# Side-chain swaps in an antibody against a DUF7352 protein

The target was a DUF7352 domain-containing protein from Actinomycetes.

Target sequence: MTRAIHRYEVPVDDCWHAVDLTGEIVHVDSRSMHTVEIWAIHGPGEPTRRGFRVYGTGHPIPDDAIHVGTAIPPGGQLVWHLLELPETT

Starting antibody Fv, numbered sequentially along each chain: VH: EVQLVQSGAEVKKPGSSVKVSCKASGGNFKDYAFSWVRQAPGQGLEWMGGILPIPGIANYAQKFQGRVTITADESTSTAYMELSSLRSEDTAVYYCARRRFGDDKNRTQSWGQGTLVTVSS VL: NFMLTQPHSVSESPGKTVTISCTRSSGGKISNVVYWYQQRPGSAPTTVIYRYNKRPSGVPDRFSGSIDSSSNSASLTISGLKTEDEADYYCQSSLAFGLSVVFGGGTKLTVL

Co-folded model of the target and the binder:
Amino acid sequence: MTRAIHRYEVPVDDCWHAVDLTGEIVHVDSRSMHTVEIWAIHGPGEPTRRGFRVYGTGHPIPDDAIHVGTAIPPGGQLVWHLLELPETT
Amino acid sequence: EVQLVQSGAEVKKPGSSVKVSCKASGGNFKDYAFSWVRQAPGQGLEWMGGILPIPGIANYAQKFQGRVTITADESTSTAYMELSSLRSEDTAVYYCARRRFGDDKNRTQSWGQGTLVTVSS
Amino acid sequence: NFMLTQPHSVSESPGKTVTISCTRSSGGKISNVVYWYQQRPGSAPTTVIYRYNKRPSGVPDRFSGSIDSSSNSASLTISGLKTEDEADYYCQSSLAFGLSVVFGGGTKLTVL
């Protein structure tokens, strides 16, 4: 069984975005002020659809959102926080 | 109700600077992003730059980088745009605009009334 | 770092339907944070659509918006055209909480 680390993107557009993941998120970073990037272990198995959104420091967040990671895009002046809204089923 | 009230019209000489103010009423100043947009006579809308009052960071369109400074003063609920080294092609109506962020129930973007800046010799 | 392309002008008769396109030509996928503005001569712009498909209070329901990811575009649709709808229309895309904003070139709507 082969596993690899895959990269996914979340736009910084004040909206929730779905990303289909099979494994653990191992890193969050940003190489552009427009995008936050997720690195996650990709492996066998059914993907889970997970919802992510980027927030800035001091911006209000939903009470039930979970922090995933924080990134500092180029220039060092901005700090983007990636949050996940857990699905309830 | 949210209102954006801009400073009055100005006539400027080439090579000088102009600073336009935009006073916001209503809402929490920290919850909004501010933009400065200009419109030359007979032309479209052109974004100049914007500011997030938290953390107080501005970003500028590449065309205006080095000539424009955008600031915000929370204590007076006022955003500012200063454009230096004015040229005749900078003659335009300058608008401020404000949008709430970080809320899934986003509100409309509000516009100021506009400020005419005329650059002439 | 990207452009939004709109038709320069459109015209249509009262009571008909018009669609104005707004296409992101490069630099990634069009954002869901798309605004449409109406501007009449001598006036500040006013918002008719926010967040690609939502109407502000007071905007008639004959104004609607959409996104088509396959063409990387947003659209403003005005049904039941009235002469008062004659104006310039601009799309705007916003990223990074408004720290990166692009306007379309504008579309002059004529109601004949």

All structures, and every verdict of stronger, weaker or unchanged binding, were computed rather than measured.

## The loops around target D13, D14 and H59

The first variant combined heavy-chain G102D in CDR-H3 with light-chain V33Y in CDR-L1, and computed binding went down. In the starting design, the glycine's backbone hydrogen-bonded to target D14 and the valine rested against target D13. The variant could not be placed reliably, so its contacts were unknown. A new carboxylate near these aspartates may have been repelled, or the tyrosine may have been too bulky. The starting design remained the incumbent, the best design so far.

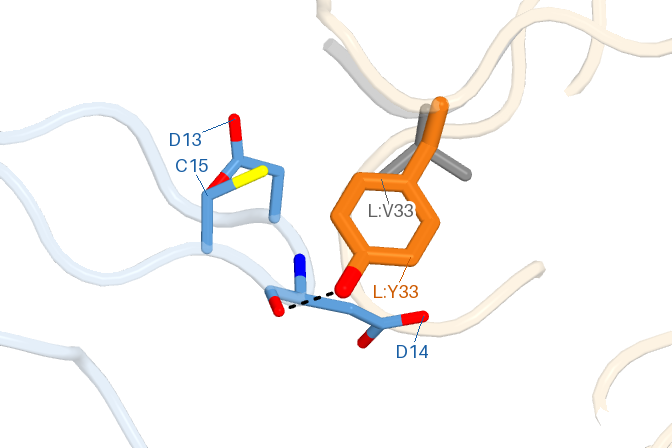
Light-chain V33Y beside target D13, D14 and C15, with the old side chain in gray, the new one in orange and target residues in blue. These views use one predicted model apiece and draw its polar contacts as dashes; the text counts only contacts that most of the models share.

Light-chain L95P/F97W, both in CDR-L3, brought a large predicted loss. L95 had lain against target D13 and H34, while F97 had nestled among target V12, D14, Y55, H59 and W80. No dependable model of the new complex emerged. Proline restricts the backbone and tryptophan needs more room than phenylalanine, so either swap could have spoiled the loop's fit.

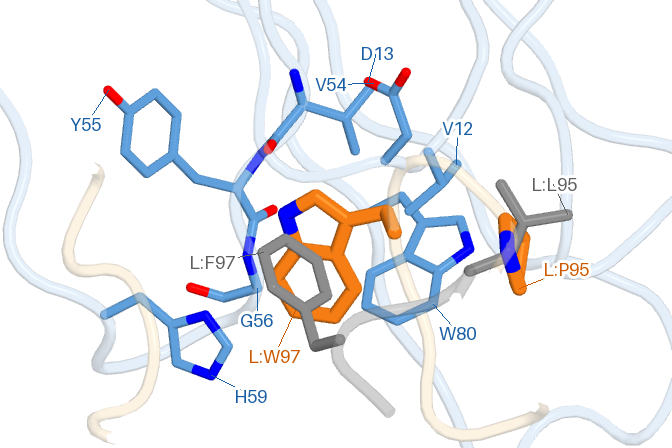
Light-chain L95P/F97W overlaid on the incumbent's pose, with target V12, D13, V54, Y55, G56, H59 and W80.

With heavy-chain D103Y in CDR-H3, computed binding stayed about level. The aspartate had only grazed target R53. The tyrosine instead leaned on target P60, and light-chain S31 gained a hydrogen bond to target D13. Aromatic rings often sit well against proline, but these added contacts brought no evident benefit, and the swap was not kept.

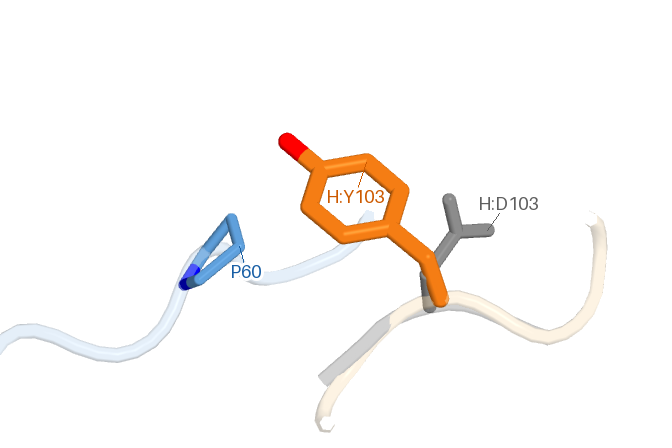
Heavy-chain D103Y with target P60.

Heavy-chain F101Y/G102M, in the same loop, also left predicted binding essentially unchanged. The ring at 101 still lay against target H59. Methionine gave up the glycine's backbone hydrogen bond to target D14 but reached target H59 and P60, and the bond from light-chain S31 to target D13 appeared again. The new contacts may have offset the lost one. Glycine was thus replaceable in this pairing, although the incumbent stayed.

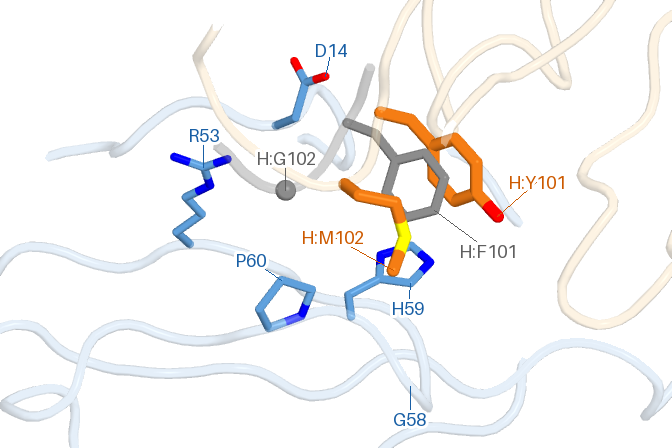
Heavy-chain F101Y/G102M among target D14, R53, G58, H59 and P60.

Pairing heavy-chain I54L in CDR-H2 with light-chain S31N in CDR-L1 was predicted to weaken binding greatly. The isoleucine had only brushed target T57, G58 and H59, and the serine had scarcely met target D13. The variant's placement was uncertain, and such light contacts did not explain so large a loss.

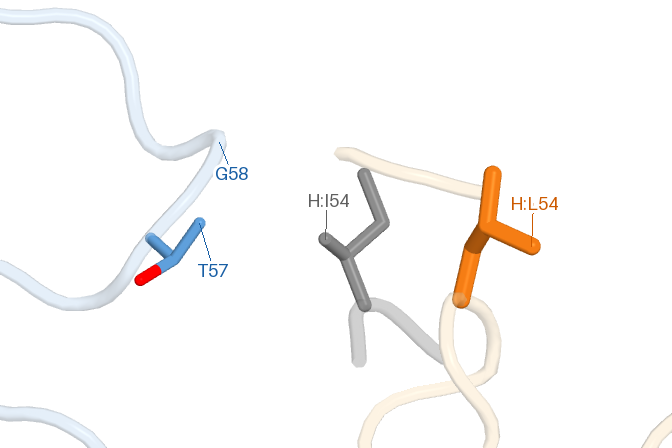
Heavy-chain I54L superimposed on the incumbent's pose, near target T57 and G58.

## The light-chain loops along target V12 to H17

Light-chain A96G in CDR-L3 sent computed binding sharply down. The alanine had joined its backbone to that of target V12 through a hydrogen bond and had touched target W80. The glycine variant had no trustworthy pose. Glycine can form the same backbone bond, so the likelier cause was the missing methyl group, which offers a nonpolar surface and limits the loop's flexibility.

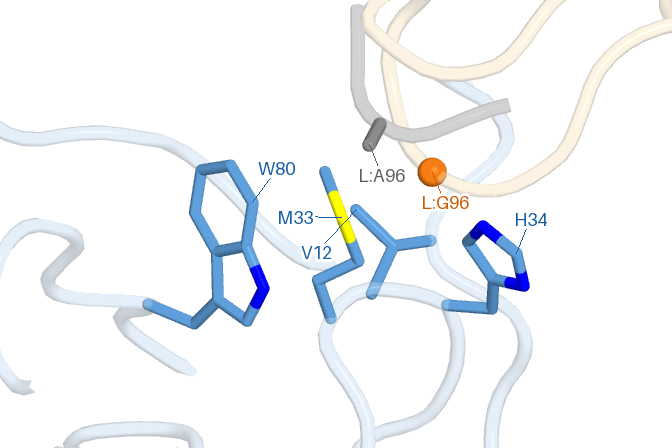
Light-chain A96G laid onto the incumbent's pose, with target V12, M33, H34 and W80.

Heavy-chain G102A together with light-chain F97M gave a large predicted loss. The original residues had supplied the backbone bond to target D14 and the ring among target V12, Y55, H59 and W80, respectively. What replaced those contacts could not be modelled with confidence. Flexible methionine may have been a poor substitute for a flat ring among aromatic neighbors, although the alanine could also have contributed.

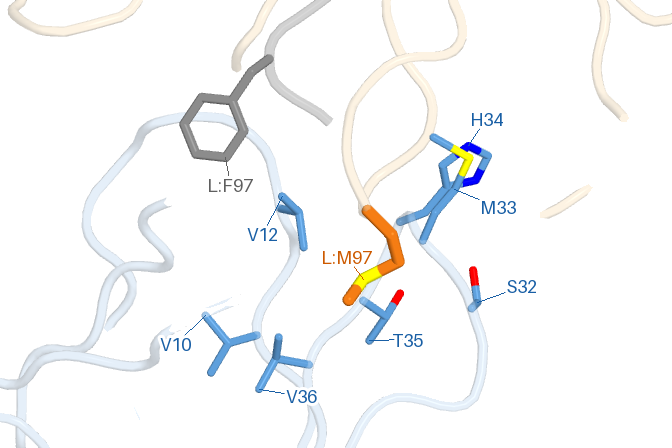
Light-chain F97M overlaid on the incumbent's pose, with target V10, V12, S32, M33, H34, T35 and V36.

Light-chain N32K/V33S in CDR-L1 sent computed binding sharply up. N32 had merely skimmed target D13 and C15, whereas K32 lay along target C15 and H17 and hydrogen-bonded to the backbone of target W16. S33 kept the contact with target D13. Elsewhere, heavy-chain P55 met target L78, and heavy-chain R107 formed a salt bridge with target D14 while also approaching the like-charged target R53.

Lysine's long carbon chain and terminal amine plausibly suited a site that asparagine could hardly reach, but neither swap was tested alone. This variant became the incumbent.

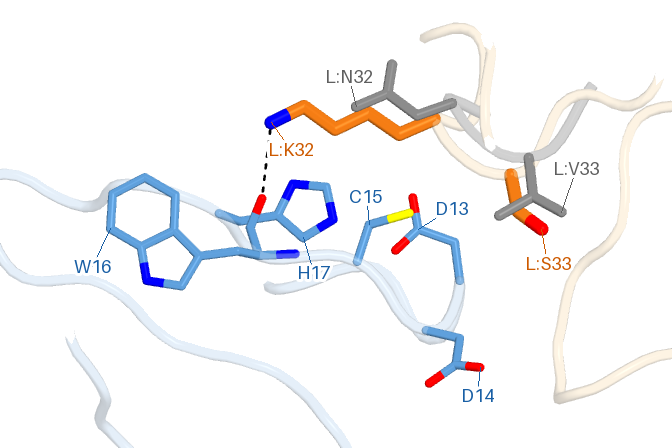
Light-chain N32K/V33S beside target D13, D14, C15, W16 and H17.

On that background, light-chain S33I/R51L was predicted to weaken binding severely. S33 had touched target D13. R51, in CDR-L2, had hydrogen-bonded to the backbone of target D14 and rested on target C15, despite lying near the positive target R53. The variant yielded no reliable structure. Losing the arginine's bond may have outweighed any relief from repulsion, or the branched isoleucine may have crowded target D13.

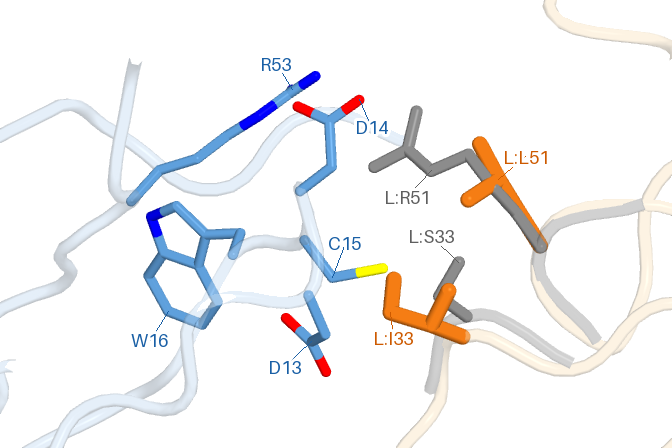
Light-chain S33I/R51L set onto the incumbent's pose, with target D13, D14, C15, W16 and R53.

The single swap light-chain L95H produced a large predicted loss. Leucine had fitted against target D13 and H34, but histidine made only glancing contact with these and target V12. The antibody shifted, separating heavy-chain P55 from target L78 and breaking the salt bridges from heavy-chain D104 to target R53 and from heavy-chain R107 to target D14. The leucine apparently helped seat both chains in a way the flatter, more polar ring did not.

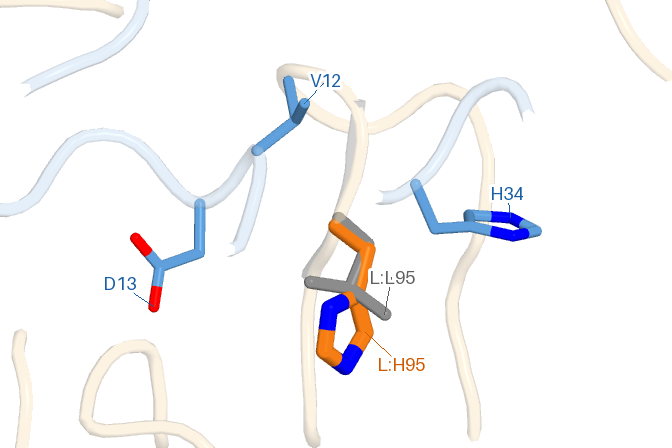
Light-chain L95H with target V12, D13 and H34.

## CDR-H2 and neighboring loops around target L78

With heavy-chain P55Y in CDR-H2, computed binding went up. Proline had contacted target L78. Tyrosine kept that contact, extended onto target T57 and hydrogen-bonded to its backbone. Heavy-chain I54 also settled against target G58, while light-chain L99 lost touch with target M33. A ring tipped with a hydroxyl seemed well suited to a nonpolar patch beside an available backbone group. The swap was carried forward.

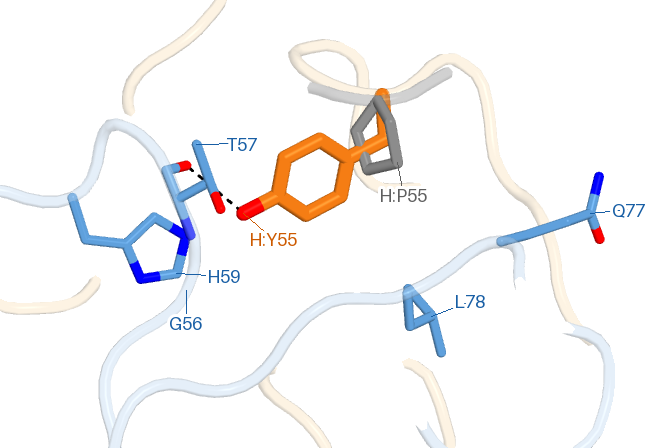
Heavy-chain P55Y among target G56, T57, H59, Q77 and L78.

Heavy-chain I57V, further along CDR-H2, made little difference to predicted binding. Valine covered target Q77 and L78 as isoleucine had, suggesting that the extra carbon was dispensable. Heavy-chain N59 gained a contact with target M33, and heavy-chain I54 lost its contact with target G58. The incumbent was retained.

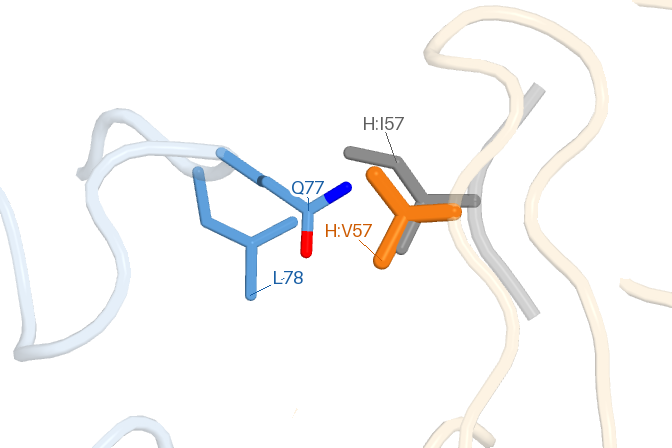
Heavy-chain I57V beside target Q77 and L78.

Combining heavy-chain I57V with light-chain S100L in CDR-L3 gave a predicted gain. Valine again lay on target Q77 and L78, and heavy-chain N59 again reached target M33. The serine had both touched and hydrogen-bonded to target H34, while leucine kept only the packing. Because I57V alone had been neutral, the gain pointed to S100L, at least alongside valine. Broader nonpolar cover of the histidine ring may have been worth more than a hydrogen bond that water could also supply. Both swaps entered the incumbent.

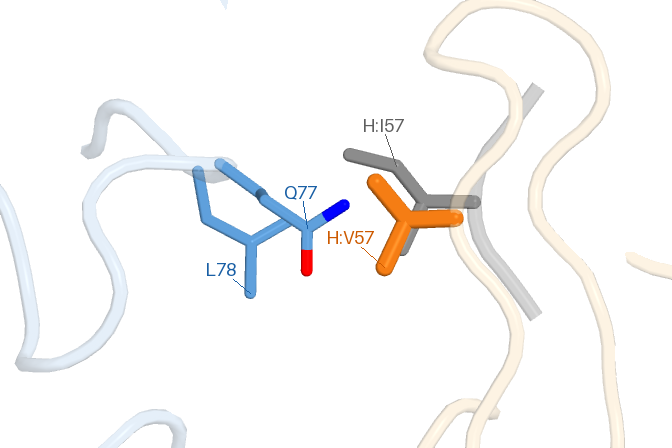
Heavy-chain I57V in the paired variant, with target Q77 and L78.

Heavy-chain V57R was predicted to weaken binding. Arginine still touched target L78 but lost valine's contact with target Q77. This surface appeared to prefer a compact, branched hydrocarbon to a long, charged side chain, and valine stayed.

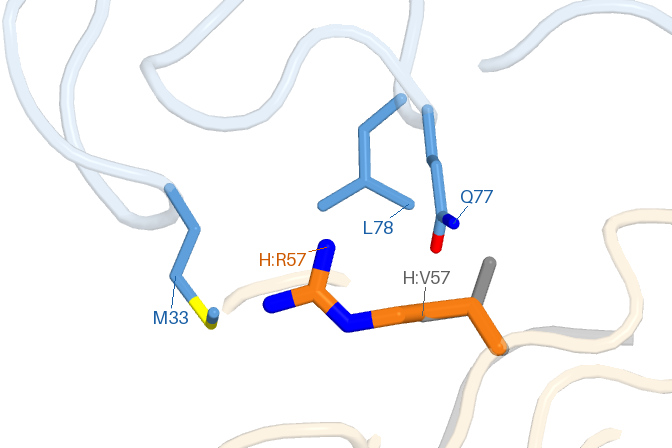
Heavy-chain V57R near target M33, Q77 and L78.

Under heavy-chain Y55F/G102K, computed binding fell steeply. Lacking the hydroxyl, phenylalanine made no bond to the backbone of target T57 and only grazed target T57 and L78. Lysine lost the glycine's backbone bond to target D14 and hardly reached target H59 and P60, where methionine had earlier made fuller contact. Both positions gave something up, so neither could take the blame alone.

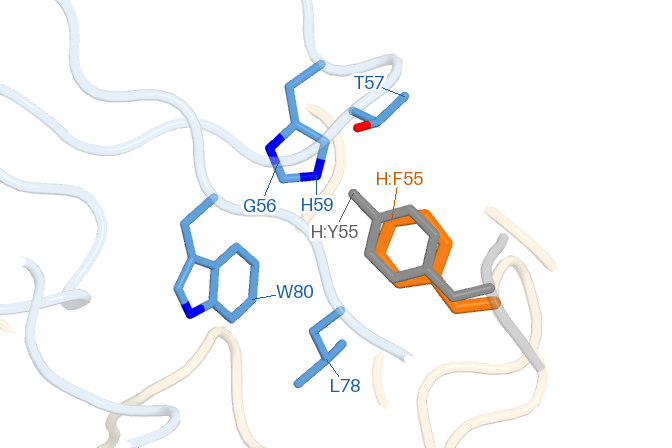
Heavy-chain Y55F with target G56, T57, H59, L78 and W80.

Light-chain L99D in CDR-L3 led to a large predicted loss. The leucine had rested against target L78, and the variant could not be positioned with any certainty. Aspartate probably removed a hydrophobic contact while placing a charge where shedding water would be costly.

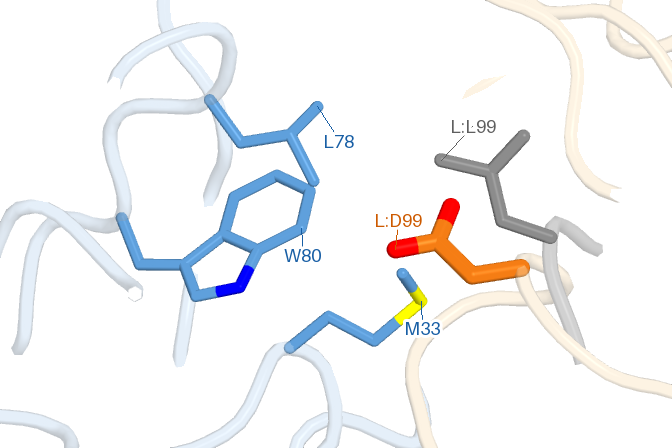
Light-chain L99D superimposed on the incumbent's pose, with target M33, L78 and W80.

Heavy-chain Y55T/F101H drove computed binding far down. The short threonine lost both the packing and the hydrogen bond at target T57 and scarcely touched target L78. Histidine stayed against target H59 and added a hydrogen bond to it, but heavy-chain R107 lost its salt bridge with target D14 and its closeness to target R53. The new bond and reduced repulsion apparently did not cover the losses, though the two swaps' effects could not be separated.

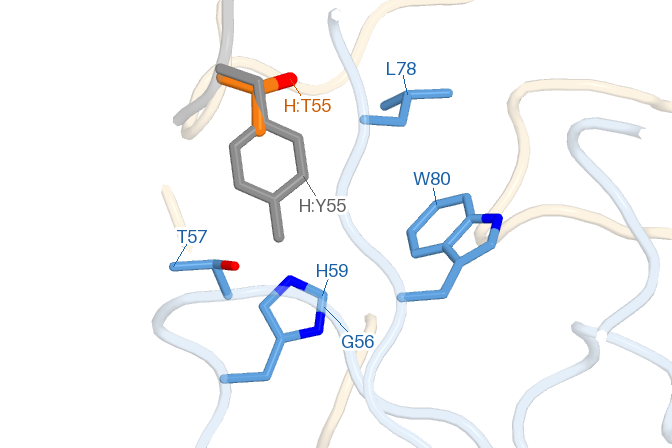
Heavy-chain Y55T with target G56, T57, H59, L78 and W80.

## The whole interface

The best design carried heavy-chain P55Y/I57V and light-chain N32K/V33S/S100L. It was predicted to bind far more strongly than the starting design, and its interface was modelled with confidence.

Final sequence: VH: EVQLVQSGAEVKKPGSSVKVSCKASGGNFKDYAFSWVRQAPGQGLEWMGGILPIYGVANYAQKFQGRVTITADESTSTAYMELSSLRSEDTAVYYCARRRFGDDKNRTQSWGQGTLVTVSS VL: NFMLTQPHSVSESPGKTVTISCTRSSGGKISKSVYWYQQRPGSAPTTVIYRYNKRPSGVPDRFSGSIDSSSNSASLTISGLKTEDEADYYCQSSLAFGLLVVFGGGTKLTVL

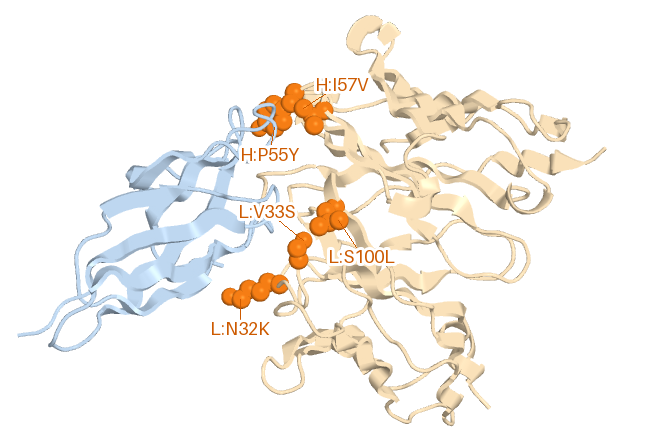
The whole final complex, with the target in pale blue, the antibody in pale orange and the side chains that differ from the start as orange spheres.

The predictions favored a closely fitted, largely nonpolar CDR-L3. Light-chain L95 and L100 lay against target H34, light-chain A96 bonded to the backbone of target V12, and light-chain L99 met target L78. Light-chain F97 sat among the target's aromatic residues, although it was changed only in pairs. In CDR-L1, the favored combination was a long hydrogen-bond donor at light-chain 32, reaching target C15 to H17, with a small residue at 33.

On the heavy chain, the predictions favored tyrosine at 55 to span target T57 and L78, and valine or isoleucine at 57. The best design also kept a ring at heavy-chain 101 against target H59, a backbone bond from heavy-chain G102 to target D14, and salt bridges from heavy-chain D104 and R107 to target R53 and D14, respectively.

The clearest things to avoid were histidine at light-chain 95, glycine at light-chain 96, and charged side chains facing target L78 from heavy-chain 57 or light-chain 99. Paired swaps also cast doubt on bulk at light-chain 33 and on replacing light-chain S31, R51 or F97, or heavy-chain I54 or Y55.